# Minibinder candidates against a methyltransferase type 11 protein from Cyanobacteriota

The target is a methyltransferase type 11 protein from Cyanobacteriota, possibly one domain of it, and the binder is a 71-residue minibinder. Every structure and every binding outcome below comes from a computer model; nothing here has been measured.

Target sequence: MLFITKFKPANFLTSLADERNAKSWSNKLRQKRFLLFKTFLLENCHQANSALRIIDVGGRPTIWEKNLLELKRLIPKAKFEITVANIQEYLSDSEDIQCIIADARRMNQFKNKEFDVVFSNSVIEHVGEYKDQEEMSKEILRIGKTYFLQTPNYYFPIEPHFLFPCFQFLPLKIKVWLIANFDLGWRKKTPNRETAIMLANSVRLLTKRQLMALFPGGKIFEEKFLSLTKSFVVYGKSP

Starting binder sequence: MKKILLAMMAISLAPIIELILMKAKKNKDDDDKKKKKNNGGGFTKEDKEIMEELKKIMKQLQKMIKKLENG

Structure prediction before any mutation:
Amino acid sequence: MLFITKFKPANFLTSLADERNAKSWSNKLRQKRFLLFKTFLLENCHQANSALRIIDVGGRPTIWEKNLLELKRLIPKAKFEITVANIQEYLSDSEDIQCIIADARRMNQFKNKEFDVVFSNSVIEHVGEYKDQEEMSKEILRIGKTYFLQTPNYYFPIEPHFLFPCFQFLPLKIKVWLIANFDLGWRKKTPNRETAIMLANSVRLLTKRQLMALFPGGKIFEEKFLSLTKSFVVYGKSP
Amino acid sequence: MKKILLAMMAISLAPIIELILMKAKKNKDDDDKKKKKNNGGGFTKEDKEIMEELKKIMKQLQKMIKKLENG
Repeated sequence: MLFITKFKPANFLTSLADERNAKSWSNKLRQKRFLLFKTFLLENCHQANSALRIIDVGGRPTIWEKNLLELKRLIPKAKFEITVANIQEYLSDSEDIQCIIADARRMNQFKNKEFDVVFSNSVIEHVGEYKDQEEMSKEILRIGKTYFLQTPNYYFPIEPHFLFPCFQFLPLKIKVWLIANFDLGWRKKTPNRETAIMLANSVRLLTKRQLMALFPGGKIFEEKFLSLTKSFVVYGKSP
Repeated sequence: MKKILLAMMAISLAPIIELILMKAKKNKDDDDKKKKKNNGGGFTKEDKEIMEELKKIMKQLQKMIKKLENG
């Protein structure tokens, strides 16, 4: 239950943007997404006694370290081989998880259809302009037999990276001013203007139409919060 | 499509105005503690530029509302 004081004016959107509320509803959506992912695996990766090669594009090993035992119980005859690709170097002690450095837009080190599943969670909005997002989608469709990708909805009224109402619709000048002068969600203010401009341009959210264009023929699951689409999961078989 | 983007920006107006006023109050309080002359009521030049951008957005919203009332 949210506590709303009579002495502090707050509207509904600023309450939704509160860091603690955002963590709570984000956790609930992640749990539902994981259930959808398990269903996706059962539908597409039912092979017995063979390697199940999953690449997580832009992720971290922690999600796999936490959930691998449950996935092994789900498909006990599969030999899980997890590759975590990121622009930053990560390490994992798990025999089943290999971490590598890669640029999601150009993954020439991988062959066509090398992976049974390409997984990517909240990455495509960070890779640059729409052309960069096209490059990433082409690489995902090239290297994976199937894919499962999540990204926030452009039209959701709380921008999820800055936790500010409708931040994504603001002119650049206002975005930079906000970033430079205030703490936004989990992010401390960034007074350096060059850095603030870079941060303001670091997120390009996608509409449903744009996401469908990047993944033609893919299925879309809309992750709802208060009857509004907060994010999308696009998934399916690569052409 | 333009109308949707403009309407979504309108949701940001109140929080931004609140932040501008809070920043101006802090600047005036800091100037008072240092016994400095208060130039511009606590608003920096950049803050005033943001106010002008907000004014432009509000004007476009007023135009949109007028069109909806007439049409």

1. The first candidate carries four substitutions in the binder: M9→L and E18→D in helix 1, E46→R and I57→L in helix 2. Together they are predicted to impair binding strongly, so the start remains the current lead. In the lead, M9 lies against target F169 and L170, I57 against target P171, and E46 touches W177 and forms a salt bridge with target R193. E18 only grazes target P9. The model finds no reliable placement for the variant, so its new contacts cannot be read. Arginine at 46 would put positive charge near R193, a likely cost, but the set does not separate the four effects.

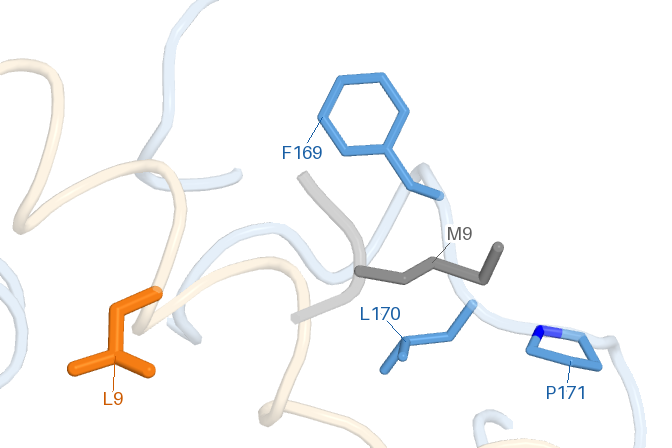
Binder M9→L, with the old side chain in gray, the new one in orange and target residues F169, L170 and P171 in blue; the variant is laid onto the earlier design's pose. Each close-up shows one of several predicted models, with close polar atoms joined by dashes; the discussion ignores those that don't recur across predictions.

2. I57→L, in helix 2, is tested alone. It is predicted to impair binding, and I57 stays. Isoleucine rests on target P171, while leucine holds no steady contact with the target. In helix 1, I4 also loses target Y155 and S12 loses target L170. The two side chains match in size and polarity, so the difference probably lies in their shape.

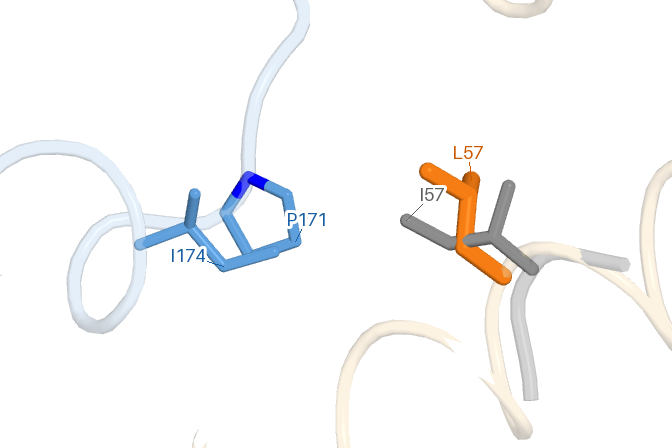
Binder I57→L, with target residues P171 and I174.

3. I50→P changes a residue in the middle of the helix 2 contact surface. The substitution is predicted to impair binding strongly and is not kept. I50 sits against target K173, I174 and W177; with proline the model no longer commits to any one arrangement. Proline fits poorly inside a helix and offers less nonpolar surface than isoleucine, which may explain the loss.

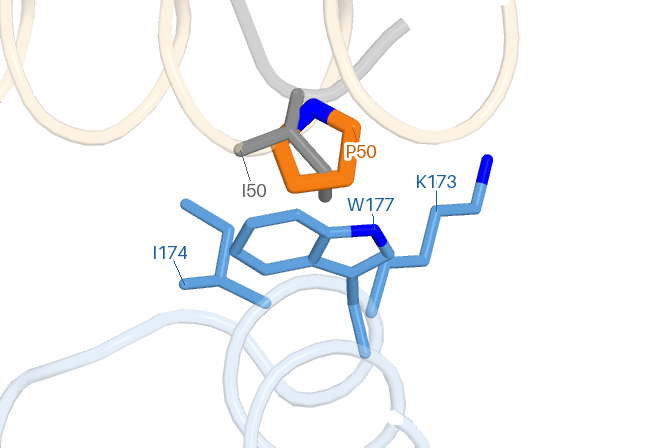
Binder I50→P, with target residues K173, I174 and W177.

4. S12→G, in helix 1, is predicted to impair binding, so serine stays in the lead. The serine side chain hydrogen-bonds to the backbone of target P165 and also touches L170. Glycine has no side chain to do either, and merely grazes F164, P165 and C166. Binder I16 gains target L178 and L54 gains I174, but I4 loses Y155, M9 loses L170 and I11 loses C166. The missing hydrogen bond is a likely part of the cost.

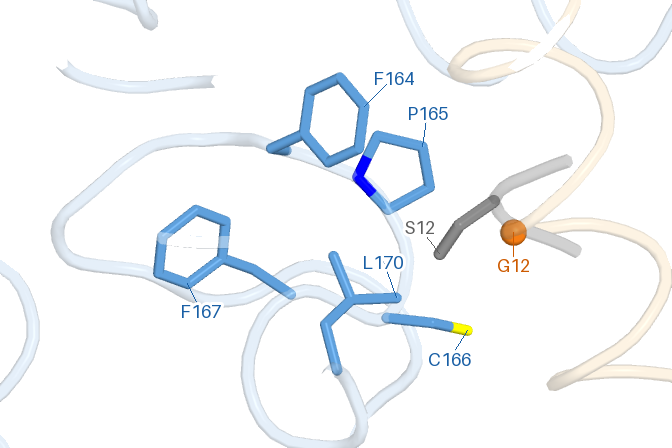
Binder S12→G, with target residues F164, P165, C166, F167 and L170.

5. M9→Y, in helix 1, is predicted to impair binding, and methionine is retained. M9 spans target F169 and L170; tyrosine keeps F169 but gives up L170. Nearby, M8 picks up target Y155, while S12 loses both its hydrogen bond to the P165 backbone and its contact with L170. The rigid, bulkier ring probably suits this spot less well than a flexible methionine.

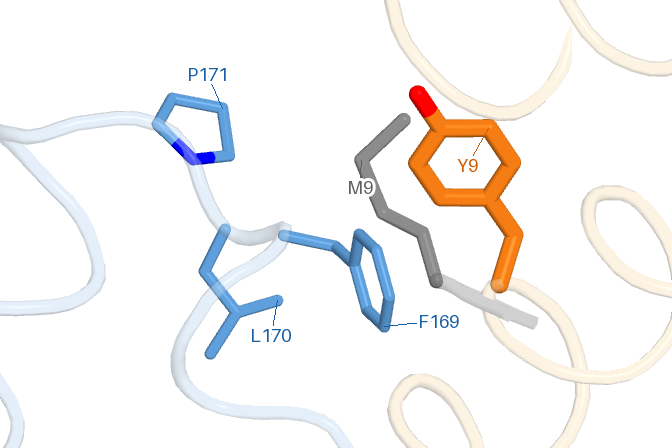
Binder M9→Y, with target residues F169, L170 and P171.

6. Four substitutions come together here: S12→A and K23→P in helix 1, E46→P and L54→F in helix 2. The set is predicted to impair binding strongly, and none of it is carried forward. The lead uses S12 for its hydrogen bond to P165 and its contact with L170, K23 for contacts with target N181 and F182, and E46 for W177 and the salt bridge with R193. L54 only skims I174. The variant's pose is too uncertain to show what replaces these. Alanine and proline cannot supply the polar links of S12 and E46, a plausible cost, though no single change can be blamed.

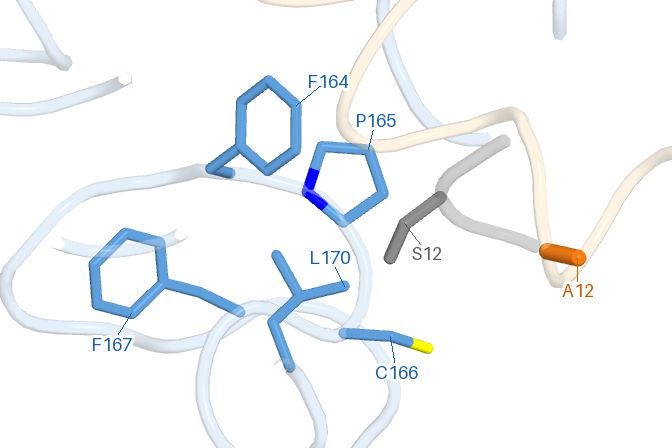
Binder S12→A, with target residues F164, P165, C166, F167 and L170; the variant is laid onto the earlier design's pose.

7. I57→F returns to the helix 2 position beside target P171. It is predicted to impair binding, leaving isoleucine in place. Phenylalanine still meets P171, so the direct contact survives. The losses are in helix 1: I4 leaves Y155, M9 leaves L170 and S12 drops its hydrogen bond to the P165 backbone, against a gain of Y155 by M8. The larger ring may shift how the binder sits.

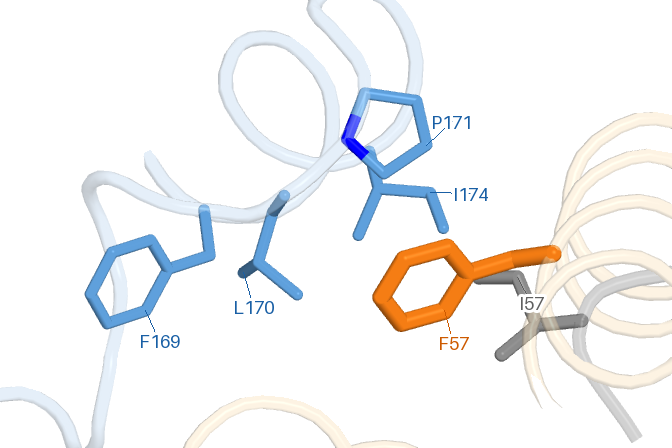
Binder I57→F, with target residues F169, L170, P171 and I174.

8. L19→Y, in helix 1, is predicted to impair binding strongly, and the lead is unchanged. L19 nestles against target F164 and F182, two aromatic residues. For the tyrosine variant the model gives no dependable placement, so the fate of those contacts is unknown. A larger ring bearing a polar hydroxyl is probably a poor match for a space that holds leucine.

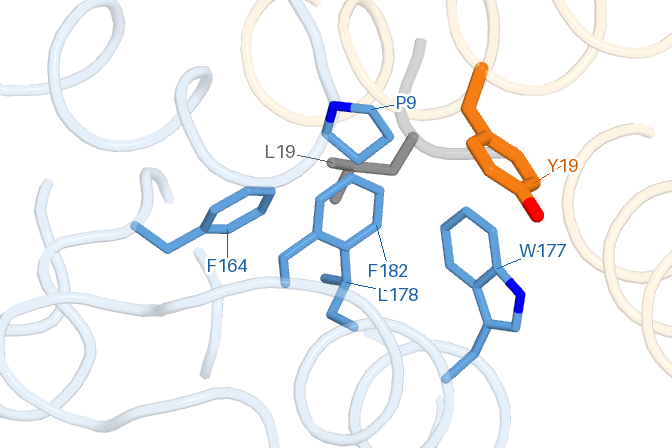
Binder L19→Y, with target residues P9, F164, W177, L178 and F182.

9. This candidate combines I11→F, S12→G, L19→M and I20→V, all in helix 1. The combination is predicted to impair binding, and the lead keeps its original residues. F11 trades target C166 for target L13, I158 and P165. M19 keeps F164 and F182 and adds target F7 and L178, while V20 holds on to W177. I16 gains I174 and L178, and L54 gains I174. On the other side, G12 lacks the hydrogen bond to P165, I4 loses Y155 and M9 loses L170. The missing hydrogen bond may weigh on the result, since S12→G alone also has a predicted cost, but the individual shares remain unknown.

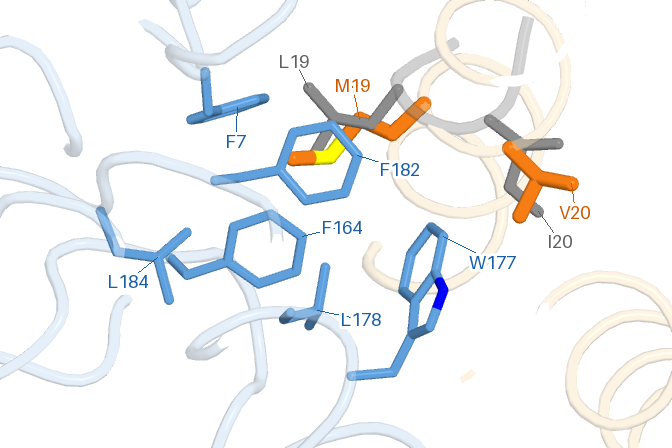
Binder L19→M and I20→V, with target residues F7, F164, W177, L178, F182 and L184.

10. I50→Q revisits the helix 2 position that faces target K173, I174 and W177. The substitution is predicted to impair binding strongly, so isoleucine stays. As with proline here, the modelled pose cannot be trusted enough to list new contacts. Glutamine puts a polar amide where a nonpolar side chain meets I174 and W177, which is the likely problem.

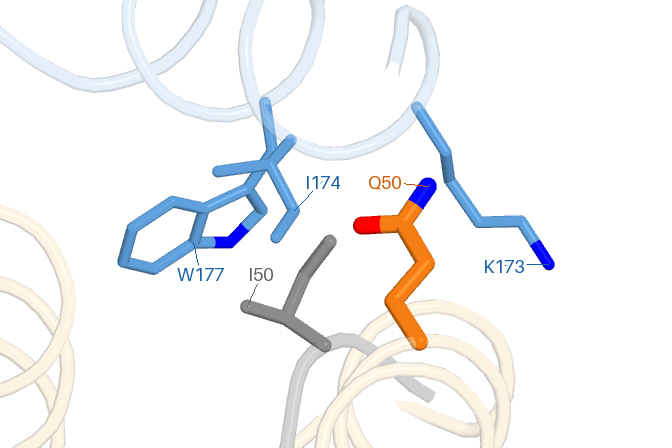
Binder I50→Q, with target residues K173, I174 and W177; the variant is laid onto the earlier design's pose.

11. A10→Q, in helix 1, is predicted to impair binding strongly, and alanine remains. Neither residue holds a steady contact with the target. Around it, M9 loses target L170 and S12 loses its hydrogen bond to the P165 backbone, while M8 gains Y155. Similar shifts accompany milder predicted losses elsewhere, so the contacts do not explain the size of this one.

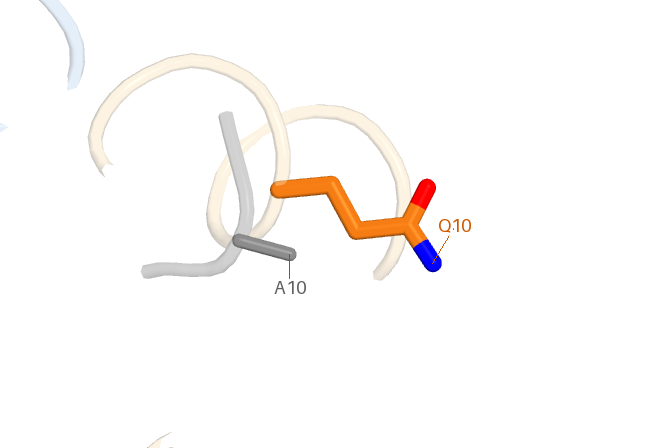
Binder A10→Q; no target residue is close enough to be drawn.

12. P15→L, in helix 1, is predicted to improve binding by a large margin, and the new leucine is carried forward in the current lead. P15 touches target F164; L15 instead meets target P9 and P165. L5 gains Y155 and P157, and M9 gains C166, whereas I4 loses Y155 and M8 loses C166 and F169. Leucine suits a helix better than proline and brings a larger, more flexible nonpolar side chain, which probably helps.

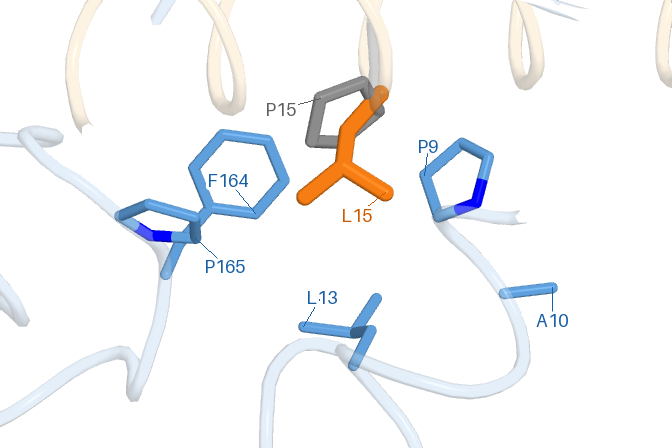
Binder P15→L, with target residues P9, A10, L13, F164 and P165.

13. Added to L15 are A7→Y, I11→F and L19→M in helix 1 and L54→V in helix 2. The set is predicted to improve binding, and all four join the current lead. Y7, like A7, has no steady target contact. F11 settles on target P165, where I11 only brushed target F7. M19 gives up W177 but keeps F182 and adds F164 and L178. V54 has a weaker touch on I174 than L54 had, and M9 gains F169. The extra nonpolar contacts from F11 and M19 may contribute, but the four changes are not separated.

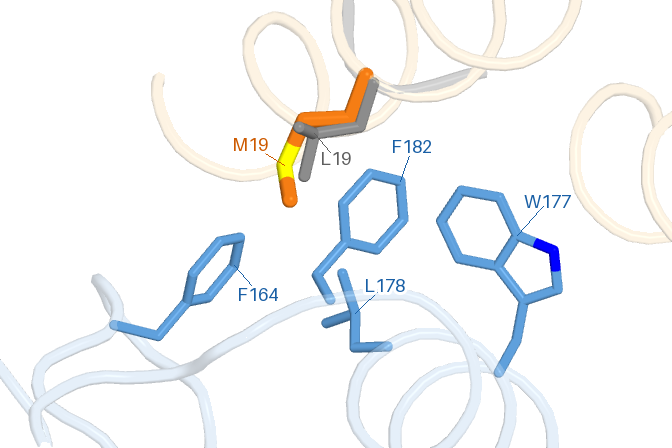
Binder L19→M, with target residues F164, W177, L178 and F182.

14. M19→V tests the new methionine of helix 1 by itself. It is predicted to impair binding, so M19 stays. Methionine reaches target F164, L178 and F182; valine keeps only F182. L15 also loses P165, and K23 loses N181 and F182, while I16 gains W177. Valine's shorter side chain probably cannot cover the same surface.

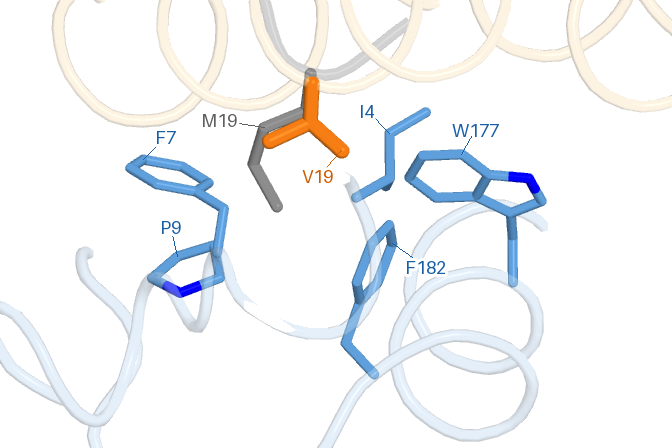
Binder M19→V, with target residues I4, F7, P9, W177 and F182; the old binder is laid onto the new pose.

15. M9→W, L13→E and K23→R in helix 1 are joined by D47→P in helix 2. The set is predicted to impair binding strongly, and the current lead stands. There, M9 covers target C166, F169 and L170, L13 lies at the edge of L170, K23 meets N181 and F182, and D47 hydrogen-bonds to W177. What becomes of these contacts is unclear, because the model does not place the variant with any certainty. Glutamate at 13 would bring charge close to nonpolar L170, a possible cost, yet the four effects stay tangled.

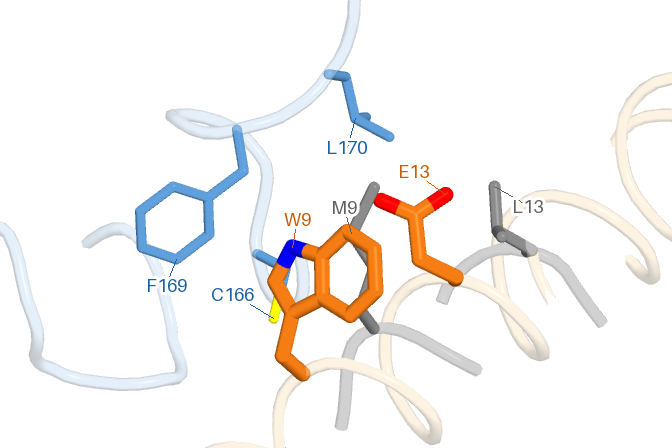
Binder M9→W and L13→E, with target residues C166, F169 and L170; the variant is laid onto the earlier design's pose.

16. L5→V, I16→T and M19→E in helix 1 are combined with E46→R in helix 2. Together they are predicted to impair binding strongly, and none is adopted. In the lead, L5 touches target Y155 and P157, I16 touches F164, L170 and L178, and M19 touches F164, L178 and F182. E46 contacts W177 and pairs with R193. No trustworthy pose emerges for the variant. Charge is a likely culprit, with glutamate entering a nonpolar patch and arginine approaching R193, but the set gives no way to divide the loss.

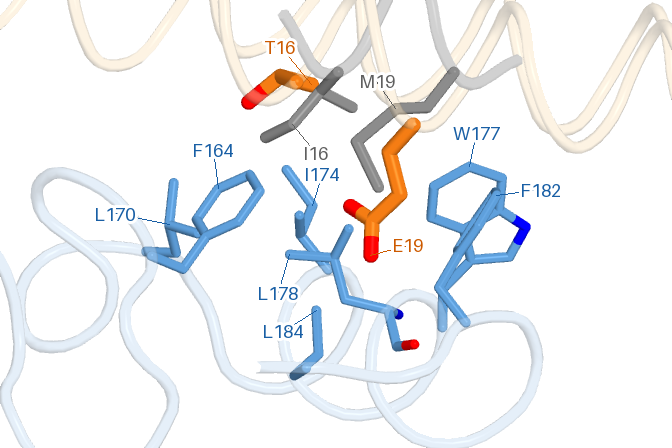
Binder I16→T and M19→E, with target residues F164, L170, I174, W177, L178, F182 and L184; the variant is laid onto the earlier design's pose.

17. S12→G and E18→K in helix 1 accompany E53→I and Q62→R in helix 2. The set is predicted to leave binding essentially unchanged, and the current lead is kept. G12 loses the hydrogen bond to the P165 backbone and only skims F164 and P165. I53 maintains the contact E53 makes with I174, while positions 18 and 62 have no steady target contact before or after. M8 gains P165 and L15 loses it. Something in the set may offset the loss at position 12, but the contacts do not show what.

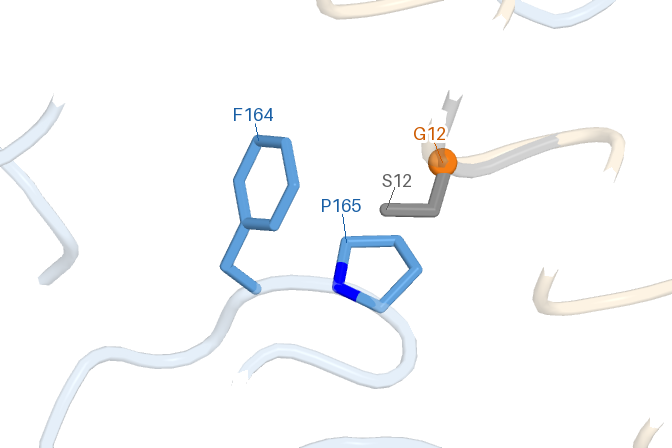
Binder S12→G, with target residues F164 and P165; the old binder is laid onto the new pose.

The best design overall is the lead established by candidate 13. It differs from the start by A7→Y, I11→F, P15→L, L19→M and L54→V, and is predicted to bind far better than the start.

Final binder sequence: MKKILLYMMAFSLALIIEMILMKAKKNKDDDDKKKKKNNGGGFTKEDKEIMEEVKKIMKQLQKMIKKLENG

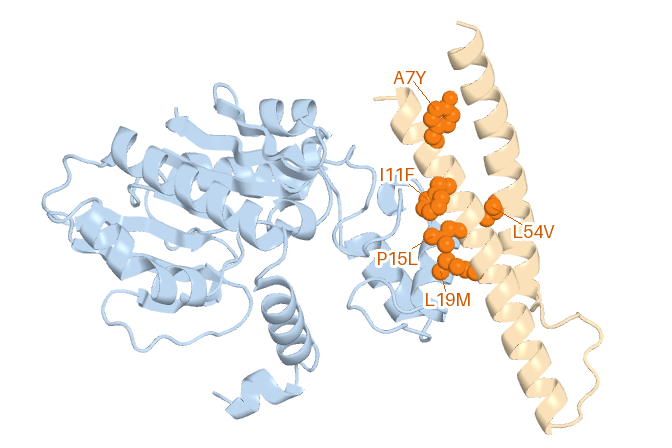
The whole final complex, with the target in pale blue, the binder in pale orange and the side chains that differ from the start as orange spheres.

For this target, the predictions favor a helix 1 with a continuous nonpolar face. Binder L5, M8, M9, F11, L15, I16, M19 and I20 carry it, meeting target residues that include Y155, P157, F164, P165, F169, L170, W177, L178 and F182. Position 15 gives the clearest lesson: leucine is strongly favored over proline. Position 19 wants a long, flexible nonpolar side chain; tyrosine in place of leucine and valine in place of methionine each carry a predicted cost. At position 9, methionine is favored over tyrosine, while leucine and tryptophan were tried only within failing sets. Position 10 seems to need a small residue such as alanine, although it makes no steady contact itself.

Serine at position 12 offers a hydrogen bond to the P165 backbone. Glycine there is predicted to hurt on its own, yet one later set containing it comes out even, so this preference is less firm. The benefit of Y7, F11, M19 and V54 belongs to the group, and F11 and M19 also appear in an earlier set with a predicted loss.

In helix 2, I50 is the nonpolar anchor against K173, I174 and W177, and both proline and glutamine are strongly disfavored there. Isoleucine at 57 is favored over leucine and phenylalanine beside P171. The acidic residues E46 and E49 pair with target R193 and K173, and D47 hydrogen-bonds to W177. Keeping them is sensible, but E49 was never varied, and E46 and D47 were changed only within failing sets. The things to avoid, then, are proline at position 50, polar or charged side chains within the nonpolar patches, and, more tentatively, positive charge near R193.